# Substitutions in a minibinder against a Gemella GAF domain protein

The starting design was a helical minibinder of 84 residues that laid its third helix against a GAF domain-containing protein from Gemella.

Target sequence: MNIVKNKQLFIEQATALVYGEENLVTNLSNLSALYKEYLPNTNWVGFYLLDEKNNNLVLGPFQGKVACTRIPFNKGVCGHCFTTRETTYVEDVHKFPGHIACDSATNSELVVPIIQNDKVVALLDIDSIEFNRFSKEEVAAFSEITKQVFKKINF

Starting binder: MTEEEKRQRRQRRAADLLQAAEDLIREFELTGGELGQIEEHAALVRKSPEMGEKGFDEAYYGLFKLLLRVKRAARAREEAAARQ

This is the structural model for those sequences.
């Protein structure tokens, strides 16, 4: 299914999955699966979480192959998204300076910041084996959908 | 919104979800266990517009989550049968 064409259904399903459940790991596990279902032709969909004590991003729940356990705040597409606090889309990761290749098959990457109380608490990270997997319109719509979903989840 | 307007919105949402349940039963060959669970949850949803917002949400999202799981299981069975 396509998340942009099915925005309201996706939001309703995400709402139903998290309703009455407060455990973050549980909710992010289900959400990673739901996002993966709505994002065809992606090889990795998951979360990186702010680890303030160690000053980095740590691997959270995900769908895909084994990934980098920790990402520095200043490295990779995830680091760029964290520091700018803005959705970061890279059409070709091989042209992105300082890219961290957690999966060498990845060719494009979309990272969305999850911001609560004026702090980036997590990143939603999406990898595809396709170049240019998403249009600019899809990136903008996906960012708004994700913002709506995470209003309902406390970190 | 007034309390009556809120109740009417809950009624419309409940009716839509109950219709989706009926459509799922019509579209797929469901197991007796699946049918039983849907009927149990649907009964709660039919009463839920009168239960206030929390009671409604509990019944509504309970059925919604069940239908999501049942639809995926039914599709998987159809795909497996088509390969055989």
């Amino acid at each position: 299914m396509n998340i942009v064409k099915n925005k309201q259904l996706f939001i309703e399903q995400a709402t139903a999955l998290v309703y009455g459940e407060e455990n973050l790991v549980t909710n992010l596990s289900n959400l990673s699966a739901l996002y993966k279902e709505y994002l065809p032709n992606t090889n990795w969909v998951g979360f990186y979480l702010l680890d303030e004590k160690n000053n980095n991003l740590v691997l959270g729940p995900f769908q895909g192959k084994v990934a980098c356990t920790r990402i520095p705040f200043n490295k990779g597409v995830c680091g760029h998204c964290f520091t700018t606090r803005e959705t970061t889309y890279v059409e070709d990761v091989h042209k992105f300076p300082g890219h961290i290749a957690c999966d060498s098959a990845t060719n494009s990457e979309l990272v969305v910041p999850i911001i609560q109380n004026d702090k980036v608490v997590a990143l939603l990270d999406i990898d595809s084996i396709e170049f240019n997997r998403f249009s600019k319109e899809e990136v903008a719509a996906f960012s708004e959908i994700t913002k709506q979903v995470f209003k309902k989840i406390n970190f | 919104m007034t309390e009556e307007e809120k109740r009417q919105r809950r009624q419309r949402r409940a009716a839509d979800l109950l219709q989706a349940a009926e459509d799922l039963i019509r579209e797929f060959e469901l197991t007796g266990g699946e049918l039983g669970q849907i009927e149990e949850h649907a009964a709660l949803v039919r009463k839920s517009p009168e239960m206030g917002e929390k009671g409604f949400d509990e019944a509504y999202y309970g059925l919604f989550k069940l239908l999501l799981r049942v639809k995926r299981a039914a599709r998987a069975r159809e795909e497996a049968a088509a390969r055989q």

Along binder helix 3, Asp57, Tyr61, Phe64, Lys65 and Leu68 covered a patch formed by the target's helical residues Glu12, Gln13, Thr15, Ala16 and Leu17 and its loop residue Tyr19. Binder Tyr60 and Arg13, the latter from helix 1, engaged target Glu12, while binder Arg72 paired with target Glu37.

Nothing was measured in the lab: the structures were predicted, and each effect was judged from the model's assessment of the interface. Each variant was built on the best binder so far, called the reference, and compared with it.

## 1. Glu58Asp

Binder Glu58, on helix 3, only grazed target Tyr19. Shortening it was predicted to stabilize the complex, and the variant became the reference. Asp58 rested against that tyrosine and hydrogen-bonded to it, probably because the shorter side chain positioned the carboxylate better.

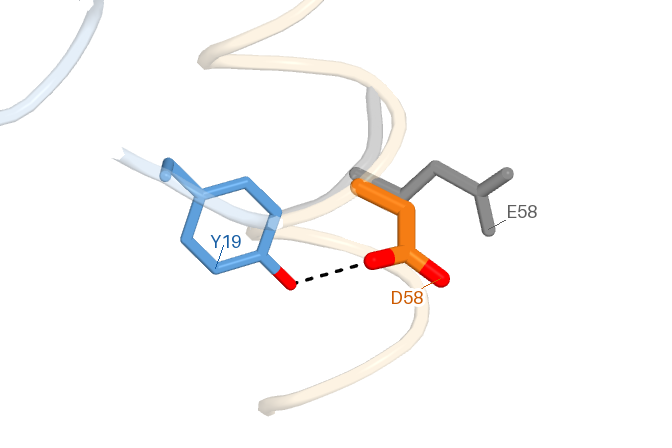
Glu58Asp beside target Tyr19, with the old side chain gray, the new one orange and the target blue. In every panel, a dashed line is a polar contact in that particular model; only those that persist from model to model count as bonds in the text.

## 2. Lys65Gln and Leu68Lys

Further along helix 3, Lys65 lay against target Leu17, and Leu68 against target Gln13 and Leu17. The calculation strongly disfavored the pair, so the reference stood. No reliable binding geometry emerged. Placing a charge beside the target's leucine may have been costly, though either substitution could have been responsible.

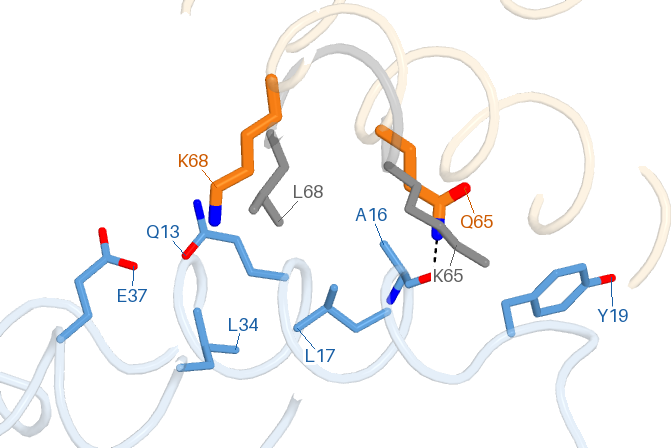
Lys65Gln and Leu68Lys, with target residues including Gln13, Ala16 and Leu17.

## 3. Arg69Gln and Arg72Ala

Of these helix 3 arginines, Arg69 had no persistent partner, while Arg72 formed a salt bridge with target Glu37. Predicted affinity rose, and both substitutions were carried forward. Neither new residue engaged the target, but binder Arg75 took over the salt bridge, and binder Lys65 gained a hydrogen bond to the backbone of target Leu17. Thinning the crowded positive charges may have let the remaining ones settle better.

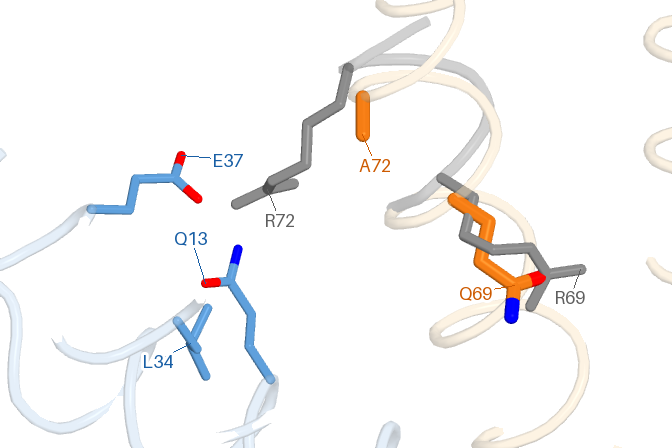
Arg69Gln and Arg72Ala, with target Gln13, Leu34 and Glu37.

## 4. Asp57Ser and Tyr61Leu

Binder Asp57 touched target Tyr19, and Tyr61 spanned target Thr15, Ala16 and Tyr19. By the model, this variant was far less likely to bind, and it was dropped. It could not be placed with confidence. Leucine may have been a poor stand-in for the broad ring, although the serine's share was unknown.

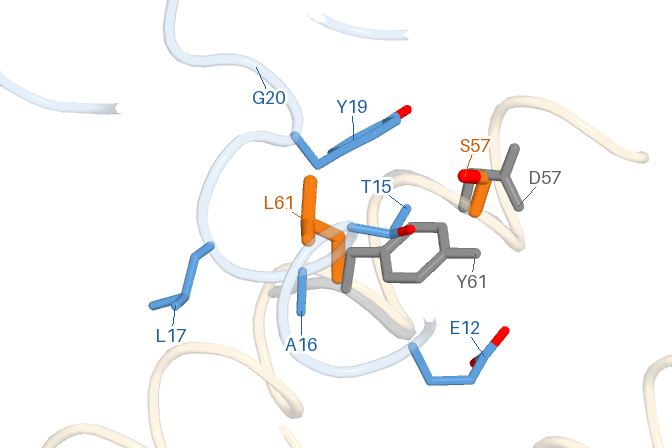
Asp57Ser and Tyr61Leu laid onto the earlier design's pose, near target Thr15, Ala16 and Tyr19.

## 5. Tyr61Val and Leu68Ser

Between them, binder Tyr61 and Leu68 covered target Gln13, Thr15, Ala16, Leu17 and Tyr19. Replacing both was predicted to be severely damaging, leaving the reference in place. The model found no convincing arrangement, plausibly because both smaller side chains offered less nonpolar surface.

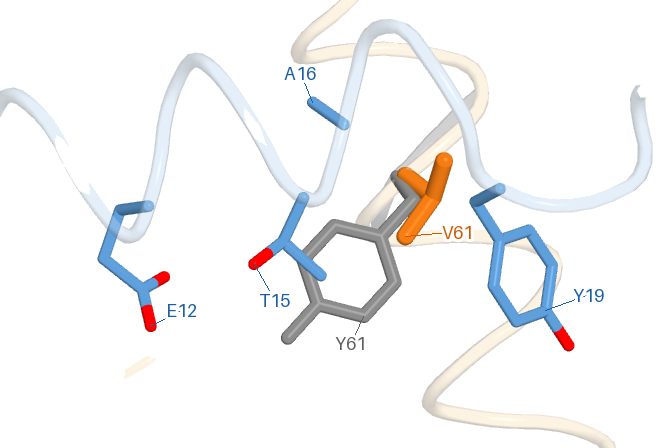
Tyr61Val superimposed on the earlier design's pose, with target Glu12, Thr15, Ala16 and Tyr19.

## 6. Gly62Pro and Phe64Val

In helix 3, Gly62 made no lasting target contact, whereas Phe64 lay across target Glu12, Gln13 and Ala16. The combination was predicted to be advantageous and became the reference. Val64 kept target Gln13 and Ala16, Pro62 stayed off the interface, and binder Lys65 lost its hydrogen bond to the target backbone. These contacts did not explain the gain, particularly as proline usually strains a helix.

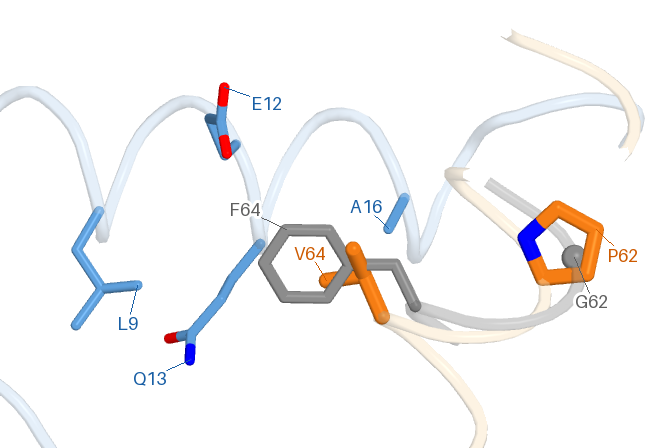
Gly62Pro and Phe64Val, with target Leu9, Glu12, Gln13 and Ala16.

## 7. Asp57Trp and Tyr60Arg

Binder Asp57 sat against target Tyr19, while Tyr60 leaned on target Glu12 and hydrogen-bonded to it. Predicted affinity fell sharply, and neither substitution was kept. Arg60 formed a salt bridge with that glutamate, but Trp57 merely brushed it and had left target Tyr19. The new charge pair apparently could not make up for the lost packing.

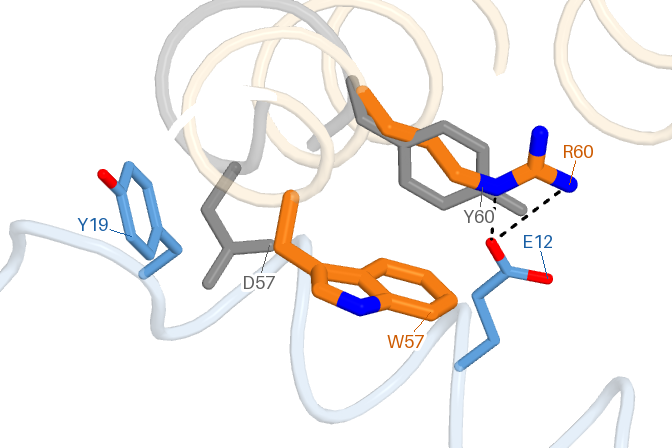
Asp57Trp and Tyr60Arg, with target Glu12 and Tyr19.

## 8. Ile25Val and Asp57Glu

Ile25, in binder helix 1, lay outside the interface, and Asp57 contacted target Tyr19. The pair was predicted to be tolerated, without a gain that would change the reference. Val25 also stayed clear of the target, and Glu57 preserved both the charge and the tyrosine contact.

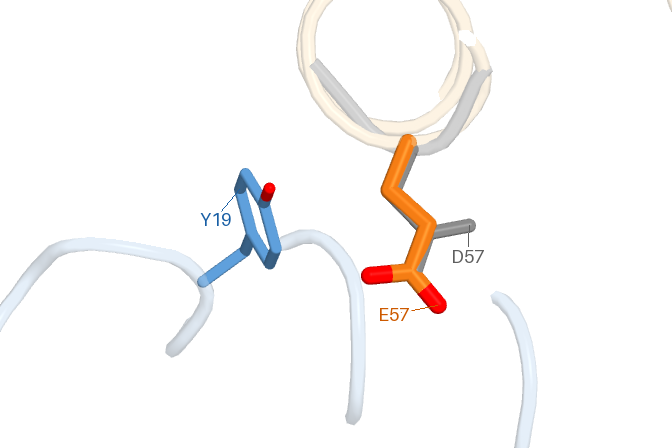
Asp57Glu next to target Tyr19.

## 9. Asp57Glu

Here the binder aspartate facing target Tyr19 was lengthened on its own. The calculation was essentially indifferent, so Asp57 stayed. Glu57 again met the tyrosine, suggesting that either acid fitted and that Ile25Val had masked no sizeable effect.

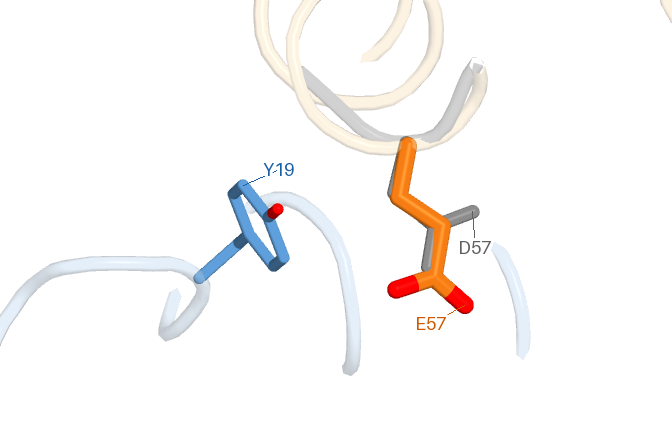
The single substitution Asp57Glu, with target Tyr19.

## 10. Gln11Glu

Gln11, on binder helix 1, had no regular target partner. Predicted affinity hardly moved, and the reference was retained. Glu11 found no partner either, so its charge was probably too remote to matter.

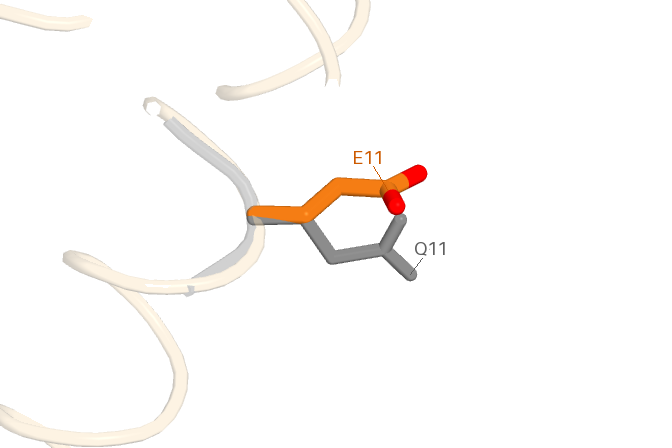
Gln11Glu, with no target residue near enough to draw.

## 11. Asp58Phe and Tyr61Ile

Binder Asp58 hydrogen-bonded to target Tyr19, which Tyr61 also covered along with target Thr15 and Ala16. These substitutions were predicted to destabilize the complex greatly and were discarded. There was no trustworthy pose to inspect, but phenylalanine cannot replace the aspartate's hydrogen bond, and branched isoleucine may have fitted poorly where a flat ring had been.

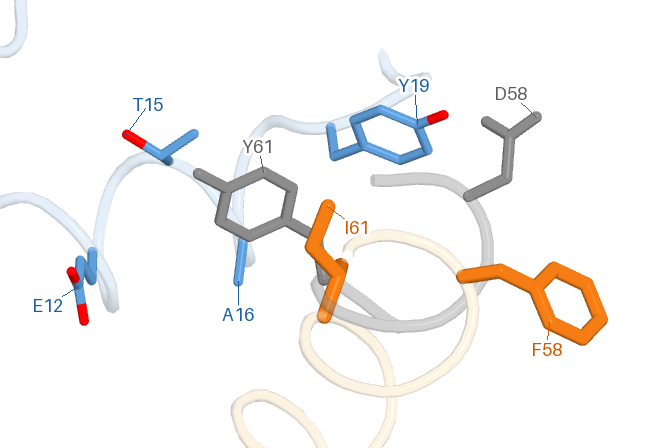
Asp58Phe and Tyr61Ile, with target Glu12, Thr15, Ala16 and Tyr19.

## 12. Tyr61Asn and Leu68Ser

Binder Tyr61 rested on target Thr15, Ala16 and Tyr19, and Leu68 on target Gln13 and Leu17. The model rated the variant much less likely to bind, and it was set aside. Asn61 no longer reached target Thr15, Ser68 only skimmed target Gln13, and binder Arg75 lost its salt bridge. Small polar side chains seemed unable to keep the helix fully seated.

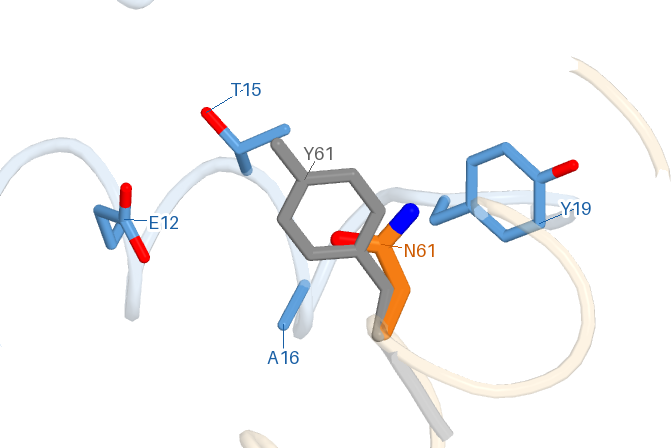
Tyr61Asn, with target Glu12, Thr15, Ala16 and Tyr19.

## 13. Asp57Ser and Tyr60Glu

In the reference, Asp57 met target Tyr19 and Tyr60 hydrogen-bonded to target Glu12. A large fall in predicted affinity ruled this pair out. Ser57 still touched the tyrosine, but Glu60 made no stable contact, and binder Lys65 came away from target Leu17. Loss of the Tyr60 ring, compounded by repulsion from target Glu12, was a plausible cause, though not an isolated one.

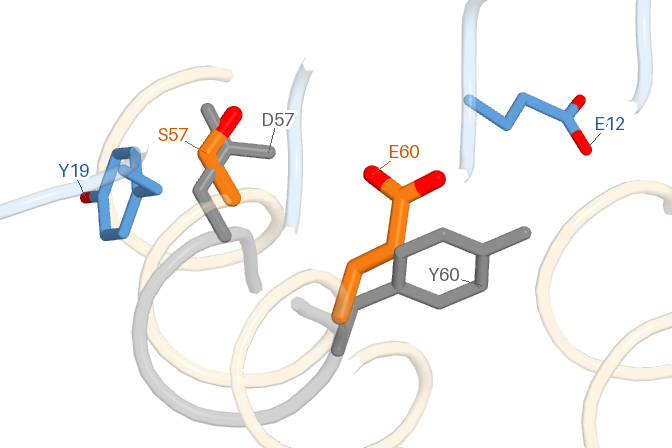
Asp57Ser and Tyr60Glu, with target Glu12 and Tyr19.

## 14. Asp58Leu and Arg75Leu

At opposite ends of the binding face, binder Asp58 hydrogen-bonded to target Tyr19 and Arg75 paired with target Glu37. The leucines were disfavored by the calculation and were not retained. Leu58 still lay against the tyrosine, while Leu75 had no steady partner. Nonpolar contact apparently did not repay the polar interactions given up.

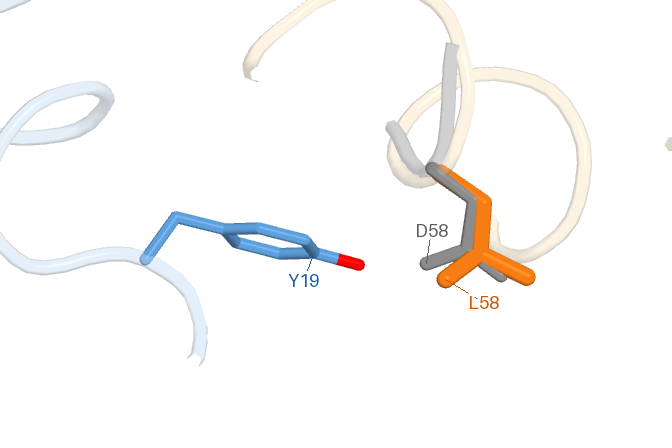
Asp58Leu beside target Tyr19.

## 15. Tyr61Met

This variant changed only binder Tyr61, the ring over target Thr15, Ala16 and Tyr19. Methionine was predicted to destabilize the complex, so tyrosine stayed. Met61 reached the same residues, which suggested that tyrosine's broad, rigid shape mattered beyond simply making contact.

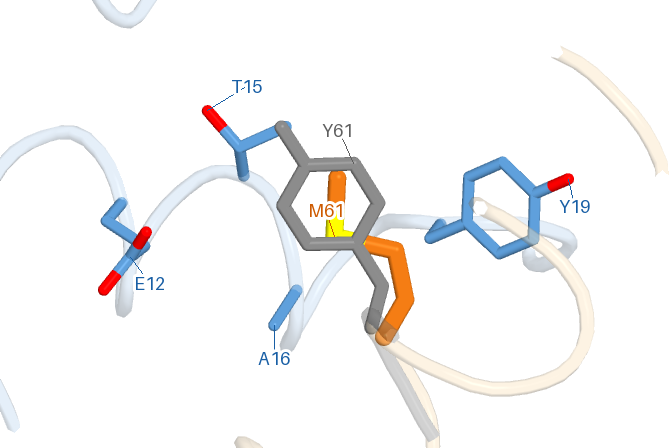
Tyr61Met, with target Glu12, Thr15, Ala16 and Tyr19.

## 16. Asp57Tyr and Tyr61His

Both binder residues bordered target Tyr19, with Tyr61 extending to target Thr15 and Ala16. The change was predicted to be highly damaging, and the reference held. His61 kept the same neighbors, whereas Tyr57 made only glancing contact with the target's tyrosine. A smaller, more polar ring at 61 and extra bulk at 57 could each have contributed.

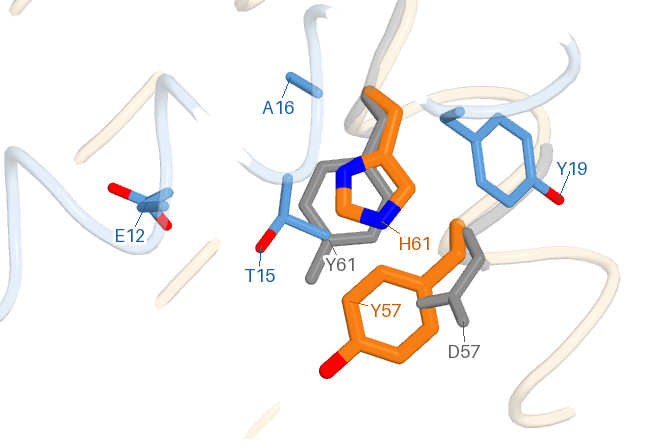
Asp57Tyr and Tyr61His, with target Glu12, Thr15, Ala16 and Tyr19.

## 17. Asp16Arg

Binder Asp16, in helix 1, made no sustained contact with the target. Reversing its charge was predicted to be neutral, and the substitution was not adopted. Arg16 likewise remained unengaged, which probably explained the lack of effect.

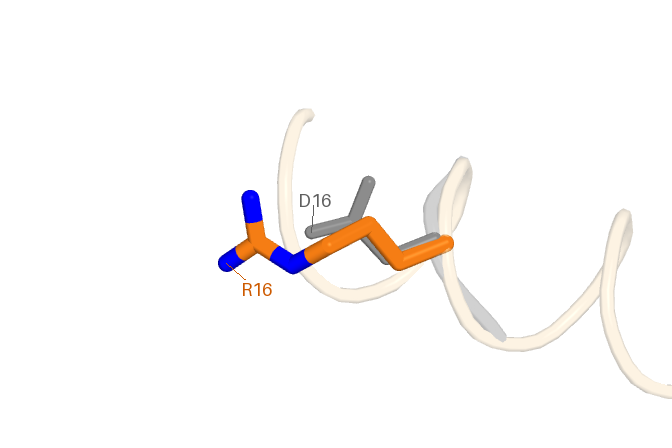
Asp16Arg, with no target residue within drawing range.

## The best design and what the predictions favor

The best design was variant 6, carrying Glu58Asp, Gly62Pro, Phe64Val, Arg69Gln and Arg72Ala. Its interface was modelled with confidence, and the calculation favored it over the start by a wide margin.

Final binder: MTEEEKRQRRQRRAADLLQAAEDLIREFELTGGELGQIEEHAALVRKSPEMGEKGFDDAYYPLVKLLLQVKAAARAREEAAARQ

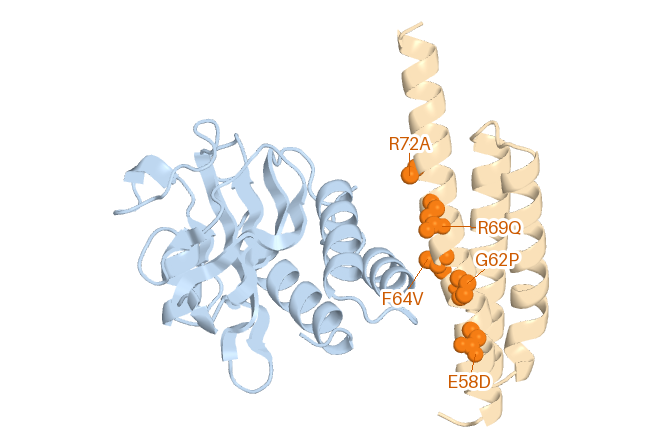
The whole final complex, with the target pale blue, the binder pale orange and side chains that differ from the start as orange spheres.

The predictions favored a helix that covered the target from Glu12 to Tyr19 with a largely nonpolar center. That meant tyrosine at binder position 61, over target Thr15, Ala16 and Tyr19, followed by binder Val64, Lys65 and Leu68 over target Gln13, Ala16 and Leu17. The case for Tyr61 was the most direct, since positions 64, 65 and 68 changed only in pairs of substitutions.

Around that center, the model preferred matched polar groups: aspartate at binder position 58 and either acid at 57 for target Tyr19, binder Tyr60 for target Glu12 alongside the untested Arg13, and an arginine, here at 75, for target Glu37. The helix 1 substitutions away from the target made little computed difference. By these predictions, the things to avoid were replacing binder Tyr61 and combinations that made 68 polar, put a charge at 60 or a bulky ring at 57, or traded the polar residues at 58 and 75 for leucines.